# Fitting a Minibinder to a LytR Family Regulator

How can a helix cover a largely hydrophobic surface while satisfying the backbone groups and charges along its edges? That is the problem posed by this site on a LytR family transcriptional regulator from Domibacillus.

Target: MDQLTVSSIMEVMKEFFPSNTSVAISNCKKFIYYQPSRLVDLHIHAGDPIKKGSVTHQALVEKHQVSTYIESDVYGIPYYAMSVPIFDDNEVSGAITTIYPAKPSPIARNVLTIKSEDKWYPIPYSDVMYLESEGRKTRVQAQTGSGYHKLNLTELEFTLPDDSFIRVHRSYIVNVHFIQEIQPDSHSTFLLIMKDRTKIPVTQTYTSIFRKSLNY

Starting minibinder: MSRRRRRREELYDQVEDALEDVEEMMRKDDSSREFRETFQLAKSAFSLMMYIARFGEDDSEETDEMLEQLLEFLKELAEIFRKRKRKRR

Predicted structure:
């Protein structure tokens, strides 16, 4: 299947995949299509060979759907992927793969479990005001208190609902329902005043997405 | 909600049935290699979407609308095959 045909089909089909996922399509030997997402990019190009140890390779060899977490030794960053083989006349002819920054979790929907003082608390997303990067962990500030979550901001950005939570800084994700006001800061950037009076910058990298999300 | 999830599963079943119908029609129609390859890509994309949805599903109406749009697409594709069959007679 040629690359132009695949690209045309994927312009239609891409709306059916979760937002913020990357998609790769291969024949049995090499990739023929790749669409990165903002949250995860493996820097695949059409014509690149399929790496052993990748989920794409596993799907081709095992000839059934595969999903697993991949360590950083395959493409330089850790990621989660799901892959399904493509069949032509009952023979594997390729694979289609989705790539995620974190494993999707079907458990604890609409809650974020935080650790505070050696105890864990499931916090509804609606109570979370903002999240701040702290090393490999994330500090969560909610109406009912604060604590730590084990995932980093990139993983949390994927997990959290994107109609409420927006990444505004490499160190911050905010809940839009807790923004008190948006102030101009420097050229093309903004300062958020949160309802608890915390000041959070929207830096240049995030300004365009942020304005579009809030329609101003 | 469990009611929305049951309806979502009914939509998945309907899309699966439509895919099987189109695949059967395609086998009988002597379709071009290009068209067969296009369909197999779309079928594999849907299988992946269904695998993803069952793995960590939300229950948004947006997803239901997307599945209904996909179902409509597959029905149109089946109608194309029916028209080609009628023309060959």
């Amino acid at each position: 299947m040629d690359q132009l045909t695949v690209s045309s089909i994927m312009e239609v089909m891409k709306e059916f995949f979760p937002s913020n996922t990357s998609v790769a399509i291969s024949n049995c030997k090499k990739f023929i299509y790749y669409q990165p997402s903002r949250l995860v990019d493996l820097h695949i190009h059409a014509g690149d060979p399929i790496k052993k140890g990748s989920v794409t390779h596993q799907a081709l060899v095992e000839k059934h759907q595969v999903s697993t977490y991949i360590e950083s030794d395959v493409y330089g960053i850790p990621y989660y992927a799901m892959s399904v083989p493509i069949f032509d006349d009952n023979e594997v002819s390729g694979a289609i793969t989705t790539i995620y920054p974190a494993k999707p979790s079907p458990i604890a929907r609409n809650v974020l479990t935080i650790k505070s003082e050696d105890k864990w608390y499931p916090i509804p997303y609606s109570d979370v005001m903002y999240l701040e990067s702290e090393g490999r962990k994330t500090r969560v500030q909610a109406q009912t208190g604060s604590g730590y979550h084990k995932l980093n901001l990139t993983e949390l950005e994927f997990t959290l609902p994107d109609d409420s939570f927006i990444r505004v800084h490499r160190s911050y994700i905010v809940n839009v329902h807790f923004i008190q006001e948006i102030q101009p800061d420097s050229h093309s950037t903004f300062l958020l005043i949160m309802k608890d009076r915390t000041k959070i910058p929207v830096t240049q990298t995030y300004t365009s997405i942020f304005r579009k999300s809030l329609n101003y | 909600m469990s009611r929305r999830r049951r309806r979502r599963e009914e939509l998945y079943d309907q899309v699966e049935d439509a895919l099987e119908d189109v695949e059967e029609m395609m086998r009988k129609d002597d379709s071009s290699r290009e068209f067969r390859e296009t369909f197999q890509l779309a079928k594999s994309a849907f299988s992946l979407m269904m695998y993803i949805a069952r793995f960590g599903e939300d229950d948004s109406e947006e997803t239901d609308e997307m599945l209904e749009q996909l179902l409509e697409f597959l029905k149109e594709l089946a109608e194309i095959f029916r028209k080609r069959k009628r023309k060959r007679r």

The binder's second helix supplies most of the starting contacts. Each trial edits the best binder so far, called the parent sequence. All structures and binding changes here are computed, with none measured in a laboratory.

## Trial 1

Problem: Binder Ser44 hydrogen-bonds to target Pro85's backbone and touches target Ile86; binder Leu70 has no steady contact. Should Ser44Thr with Leu70Ile bind more strongly or weakly?

Solution: More weakly, by prediction, with no reliable pose. Threonine's extra methyl may crowd the target strand, but neither edit is isolated.

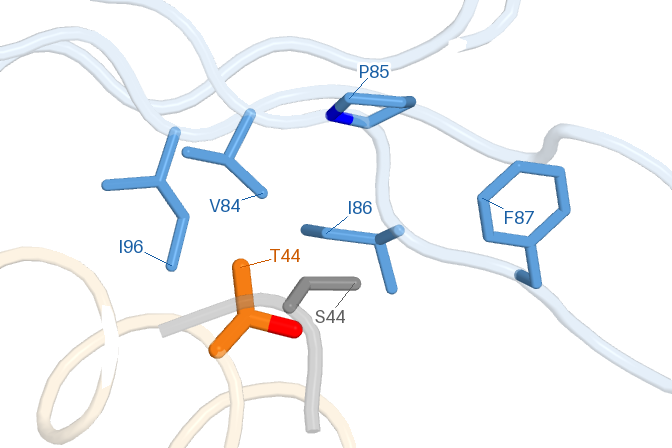
Ser44Thr near target Pro85 and Ile86, with the old side chain gray, the new orange and target residues blue. Here and below, any dashes link polar atoms that lie close in one sampled model; the text follows the consensus of the predictions, so the two can differ.

## Trial 2

Problem: Binder Gln40 touches target Phe87, binder Met49 meets target Phe16 and Phe17, and binder Glu62 lacks steady contacts. True or false: Gln40Asn, Met49Ile and Glu62Lys together weaken predicted binding.

Solution: False; it strengthens, and all three join the parent sequence. Asn40 adds hydrogen bonds to target Asp88 and Phe87's backbone, Ile49 keeps both aromatic partners, and Lys62 grazes target Ser19. The shorter amide may suit this polar edge, though credit cannot be divided.

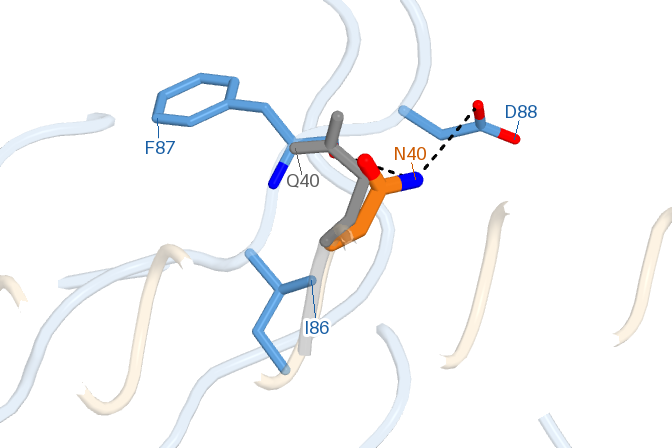
Gln40Asn beside target Phe87 and Asp88.

## Trial 3

Problem: Binder Arg36 grazes target Asp88; binder Leu41 nestles among target Met1, Val6, Ile9 and Ile25; binder Phe55 meets target Met82, Lys103 and Pro104. Predict how Arg36Leu, Leu41Ala and Phe55Tyr together affect complex formation.

Solution: It is predicted to be strongly disfavoured, without a dependable pose. Alanine may underfill leucine's hydrophobic pocket, although the other edits could contribute.

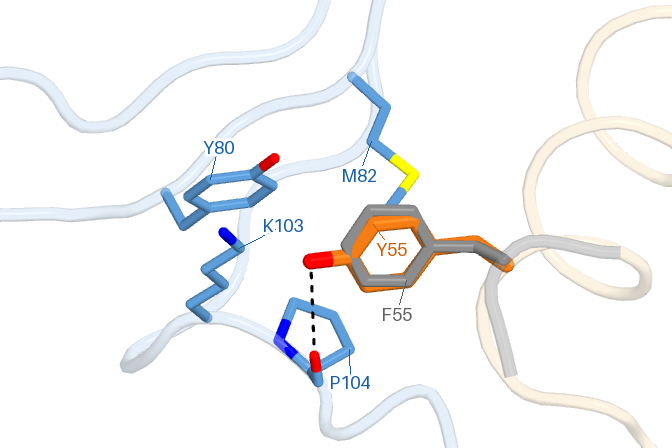
Phe55Tyr near target Tyr80, Met82 and Pro104.

## Trial 4

Problem: Binder Glu37 touches target Met1 and hydrogen-bonds to its backbone. Is Glu37Asp tolerated?

Solution: Yes, with predicted affinity about unchanged; the parent sequence stays. The shorter acid keeps the contact but loses the hydrogen bond, which therefore seems to contribute little.

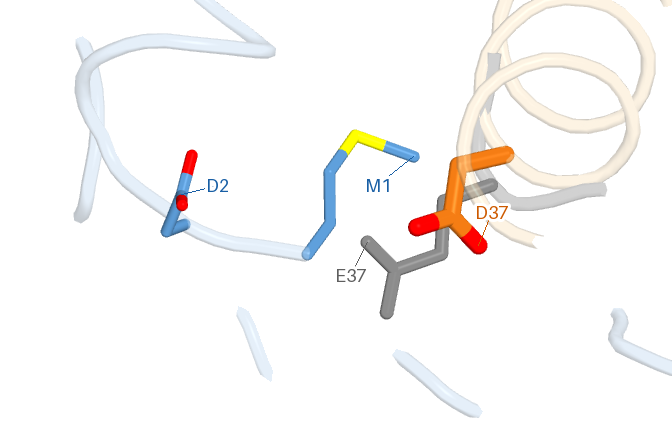
Glu37Asp beside target Met1 and Asp2.

## Trial 5

Problem: Binder Phe55 rests against target Met82, Lys103 and Pro104. Should Phe55Tyr alone give a stronger or weaker binder?

Solution: Neither; predicted binding is equivalent, and the edit is not kept. Tyrosine hydrogen-bonds to target Tyr80 and touches target Met82 and Pro106. The bond may merely repay the cost of taking its hydroxyl from water.

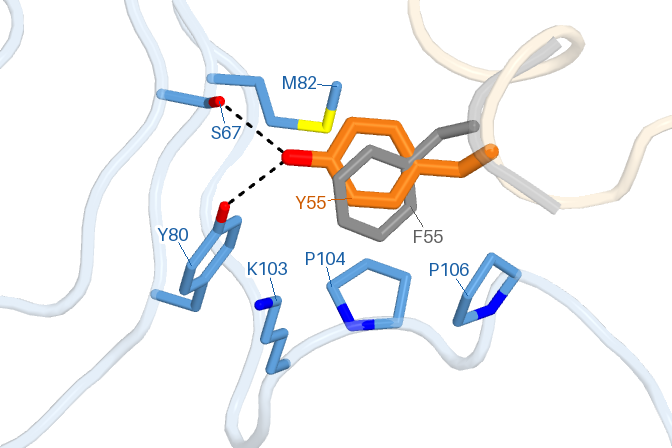
Phe55Tyr among target Tyr80, Met82 and Pro106.

## Trial 6

Problem: Binder Ala45 touches target Met13, binder Ser47 grazes target Val84, and binder Leu70 now meets target Phe16. True or false: Ala45Asp, Ser47Lys and Leu70Ile together loosen predicted binding.

Solution: True, greatly, and no credible pose emerges. Placing charges against hydrophobic side chains is a plausible cause, since charged groups shed water reluctantly.

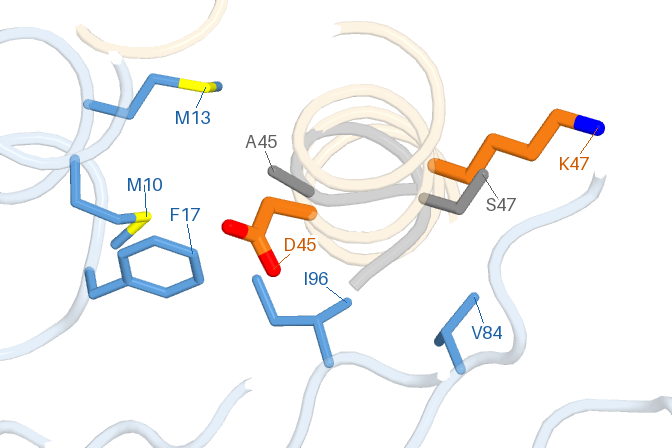
Ala45Asp and Ser47Lys, laid onto the parent's pose near target Met13 and Val84.

## Trial 7

Problem: Binder Leu41 fills the pocket of target Met1, Val6, Ile9 and Ile25. Predict how Leu41Phe affects complex formation.

Solution: It is predicted to be disfavoured. The ring keeps those partners and also reaches target Met10, Ile86 and Ile96, while binder Glu37 approaches the like-charged target Asp88. Extra contacts may reflect crowding in a pocket better shaped for leucine.

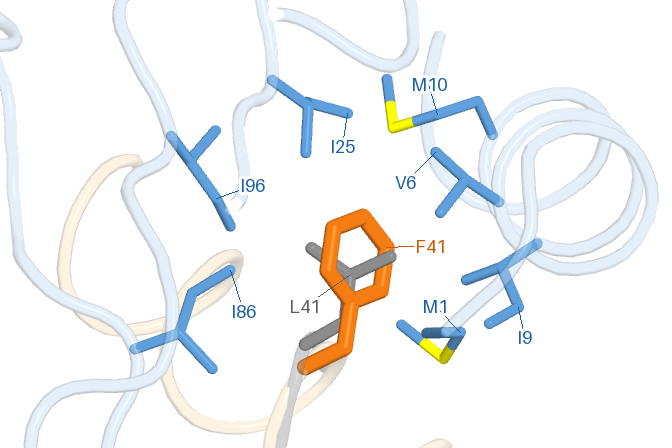
Leu41Phe among target Val6, Ile9, Met10 and Ile25.

## Trial 8

Problem: Binder Leu41 occupies that same pocket, and binder Ala45 touches target Met13. Is Leu41Ser with Ala45His tolerated?

Solution: No, predicted affinity falls sharply and placement becomes uncertain. Serine probably leaves a cavity while histidine adds bulk where space is short; either could be responsible.

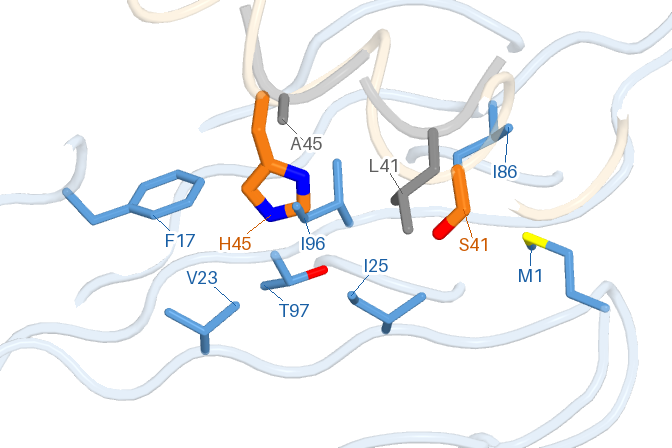
Leu41Ser and Ala45His, overlaid on the parent's pose near target Phe17, Ile25 and Ile96.

## Trial 9

Problem: Binder Phe55 lies against target Met82, Lys103 and Pro104. Should Phe55Gln strengthen or weaken binding?

Solution: Neither, by prediction, so phenylalanine stays. Glutamine retains only target Met82. Together with the tyrosine result, this suggests a forgiving position where a ring is optional.

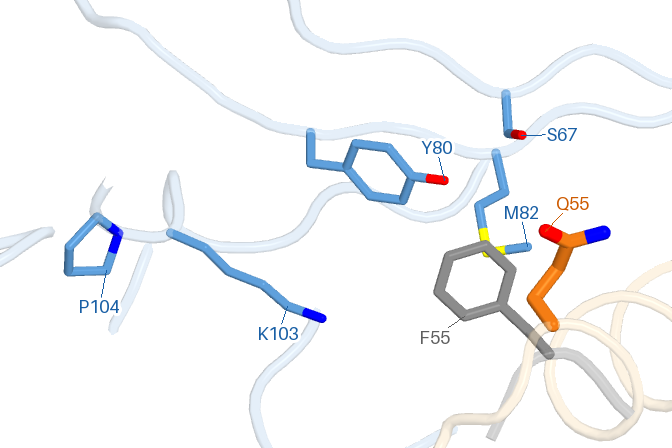
Phe55Gln near target Met82, Lys103 and Pro104.

## Trial 10

Problem: Binder Ala42 grazes target Met13; binder Leu48 sits among target Phe17, Met82, Val84, Ile96, Thr97 and Thr98; binder Ile49 meets target Phe16 and Phe17. True or false: Ala42Lys, Leu48Ile and Ile49Val together reduce predicted affinity.

Solution: True, by a wide margin, leaving no trustworthy pose. Lysine brings charge toward a nonpolar surface, isoleucine branches differently from leucine, and valine shortens the reach. Any of these might spoil the fit.

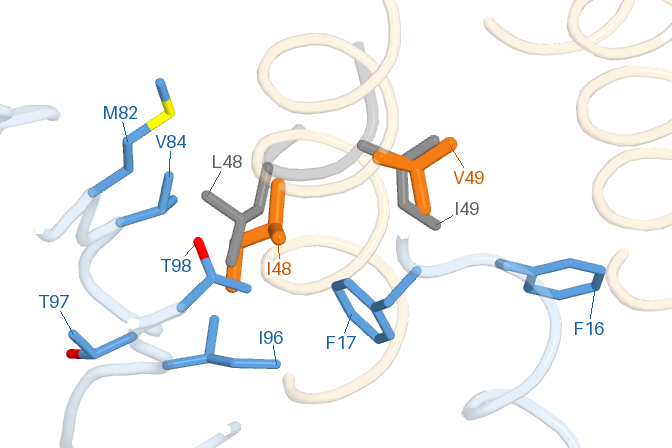
Leu48Ile and Ile49Val, laid onto the parent's pose near target Phe16, Phe17 and Val84.

## Trial 11

Problem: Binder Leu48 lies between target Phe17 and the strands carrying target Met82, Val84 and Ile96. Predict how Leu48Ser affects complex formation.

Solution: It is predicted to be disfavoured. Serine only brushes these residues, and binder Ser44 loses its packing against target Ile86. A small polar group probably cannot replace leucine's buried hydrocarbon.

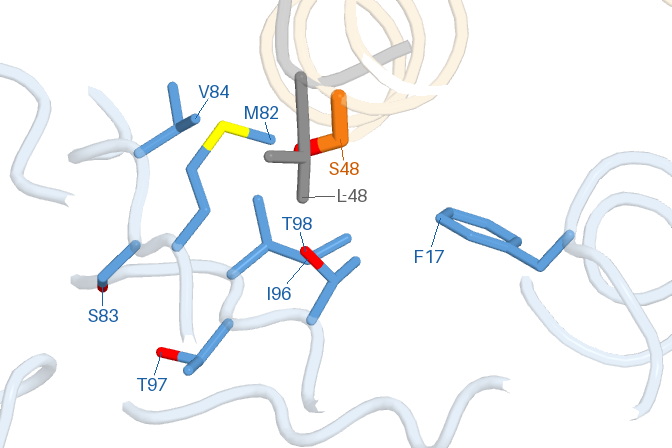
Leu48Ser among target Phe17, Met82, Val84 and Ile96.

## Trial 12

Problem: Binder Arg27, on the first helix, has no steady target contact. Is Arg27Gln tolerated?

Solution: Yes, with similar predicted affinity, and arginine is retained. Glutamine just reaches target Asp89, apparently too lightly to matter.

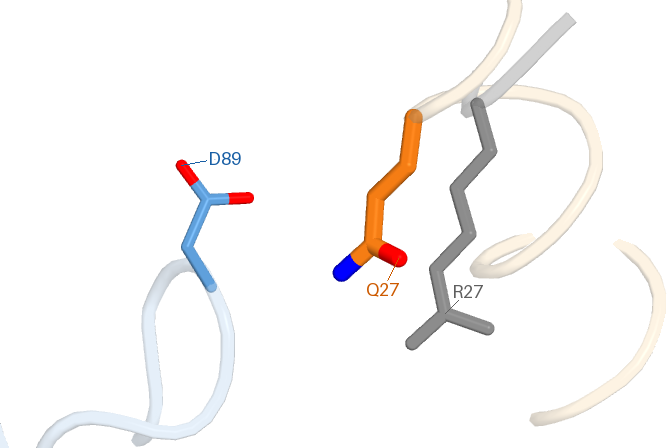
Arg27Gln near target Asp89.

## Trial 13

Problem: Binder Ser44 bonds to target Pro85's backbone, binder Ala45 touches target Met13, and binder Leu70 meets target Phe16. Should Ser44Tyr, Ala45Ile and Leu70Glu together give a stronger or weaker binder?

Solution: A much weaker one is predicted, with no convincing pose. Two enlarged side chains may hold the helix off the target, and glutamate is an unlikely partner for phenylalanine.

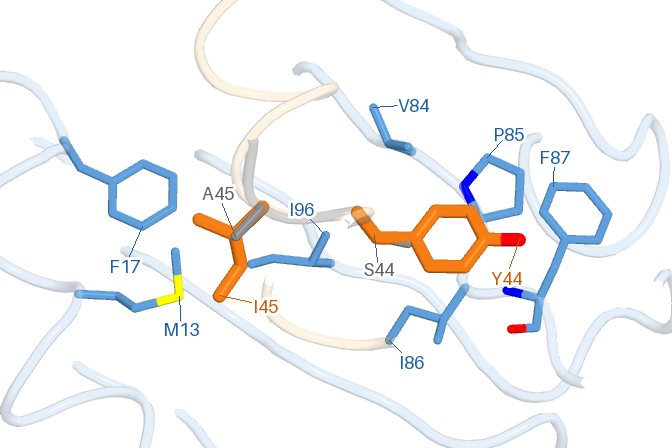
Ser44Tyr and Ala45Ile, overlaid on the parent's pose near target Met13, Pro85 and Ile86.

## Trial 14

Problem: Binder Ser44 hydrogen-bonds to target Pro85's backbone, and binder Lys62 grazes target Ser19. True or false: Ser44Asp with Lys62Arg weakens predicted binding.

Solution: True, severely, and the pose is unresolved. Proline's backbone offers only a carbonyl acceptor, to which serine can donate but charged aspartate cannot. That makes Ser44Asp the likelier cause, though it is not isolated.

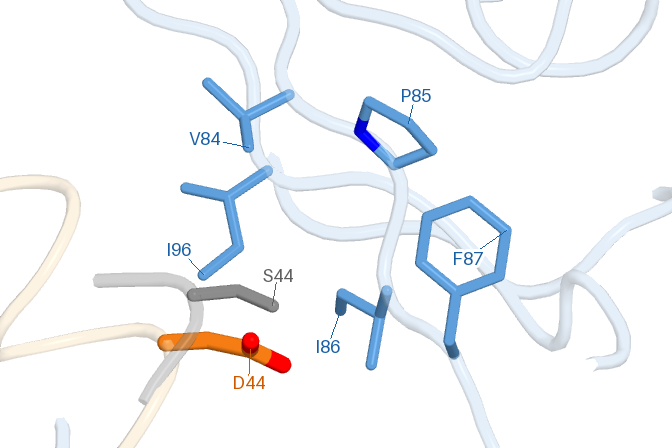
Ser44Asp near target Val84, Pro85 and Ile86.

## Trial 15

Problem: Binder Gly56, at the end of the second helix, skims target Ser105, Pro106 and Ile107. Predict how Gly56Gln affects complex formation.

Solution: It is predicted to be strongly favoured, and the edit enters the parent sequence. Gln56 lies against target Pro104 and Ile107, forming a backbone-to-backbone hydrogen bond with the latter. Binder Asp58 also meets target Ile107, and binder Arg27 gains a salt bridge to target Asp89. Replacing flexible glycine probably steadies the helix end while filling space beside the target loop.

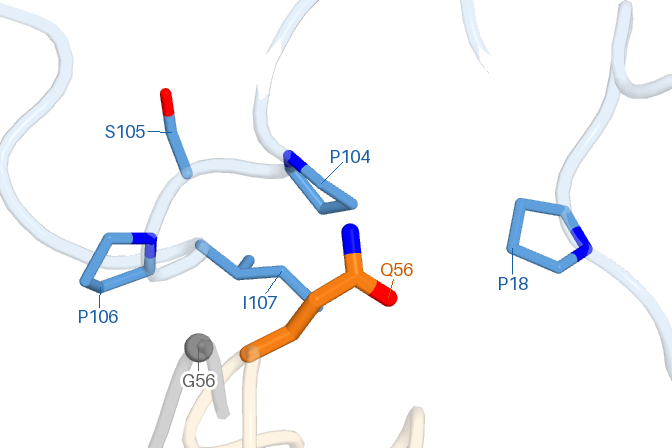
Gly56Gln beside target Pro104, Ser105 and Ile107.

## Trial 16

Problem: Binder Leu48 still sits among target Phe17, Met82, Val84 and Ile96. Is Leu48Ser tolerated now that binder Gln56 is present?

Solution: No, much predicted affinity is lost. Serine makes only glancing contacts, the binder shifts, and the polar links to target Asp88 and Asp89 break. The loop contacts apparently cannot compensate for a hollow core.

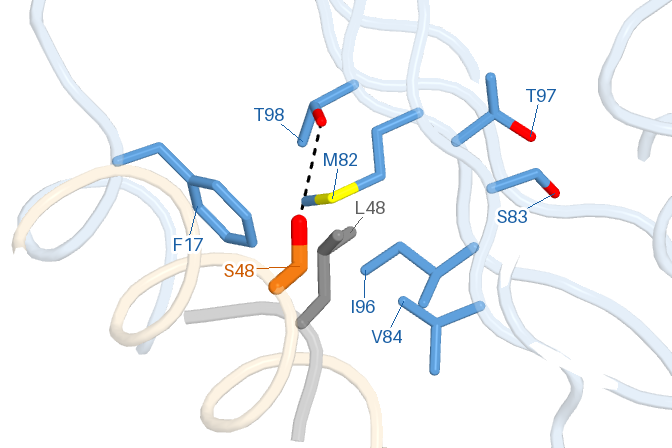
Leu48Ser near target Phe17, Met82 and Val84.

## Trial 17

Problem: Binder Ala45 touches target Met13, and binder Glu57 rests on target Pro106. Should Ala45Gly with Glu57Arg bind more strongly or weakly?

Solution: More strongly, by prediction, and both edits are carried forward. Gly45 brushes target Met13 and Ile96, Arg57 only grazes target Pro106, and binder Gln56 gains a hydrogen bond to target Ser105's backbone. Losing a methyl may let the helix settle, but the edited residues' own contacts do not explain the gain.

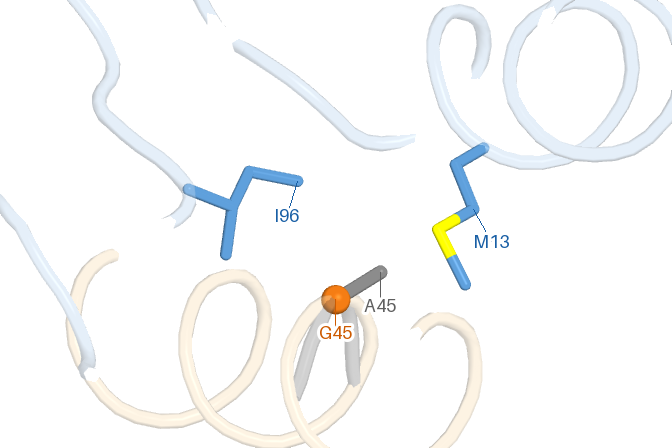
Ala45Gly near target Met13 and Ile96.

## Trial 18

Problem: Binder Leu41 contacts target Met1, Val6, Ile9 and Ile25; binder Leu70 and Phe81 have no steady target partners. True or false: Leu41Phe, Leu70Tyr and Phe81Ala together lower predicted affinity.

Solution: True, substantially. Phe41 reaches target Met10 and Ile96 but loses Val6, and binder Arg27's salt bridge disappears. This fits the earlier suggestion of crowding, although the other edits, still out of contact, might disturb the binder's own fold.

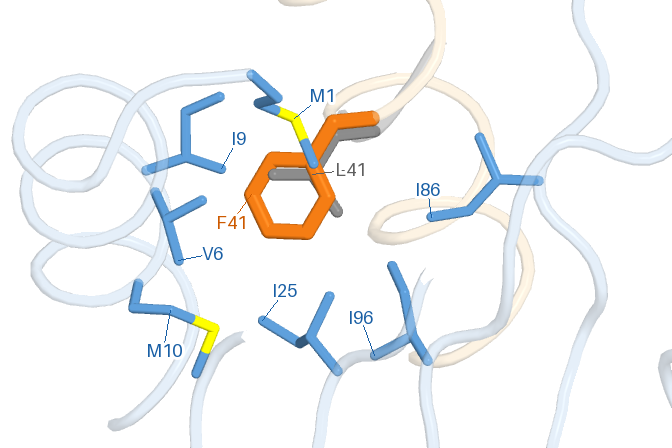
Leu41Phe among target Val6, Met10, Ile25 and Ile96.

## What the target wants

The best design comes from trial 17 and carries Gln40Asn, Ala45Gly, Met49Ile, Gly56Gln, Glu57Arg and Glu62Lys. Its interface is modelled with confidence, and its predicted binding is far better than the starting design's.

Final sequence: MSRRRRRREELYDQVEDALEDVEEMMRKDDSSREFRETFNLAKSGFSLIMYIARFQRDDSEKTDEMLEQLLEFLKELAEIFRKRKRKRR

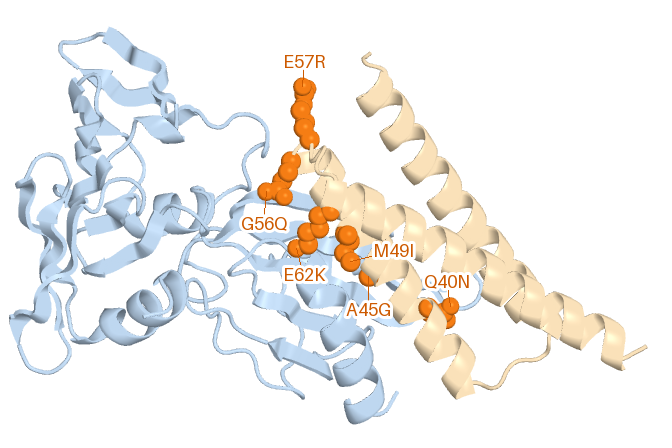
The final complex, with the target pale blue, the binder pale orange and side chains differing from the start as orange spheres.

The predictions favour leucine at binder positions 41 and 48, filling the hydrophobic pockets around target Ile9 and Val84, and glutamine at 56, against the loop ending at target Ile107. Evidence from combined edits also favours serine at 44 for target Pro85's carbonyl, a tiny residue at 45, asparagine at 40 beside target Asp88, and a hydrophobic residue at 49 against target Phe16 and Phe17. Binder Tyr51 and Ile52 extend the interface over target Met82 but are untested, while positions 37 and 55 tolerate the replacements tried.

The changes to avoid, by these predictions, are a small polar residue at 48, an aromatic ring at 41 and, less certainly, shrinking 41 or adding bulk or charge at 44 and 45.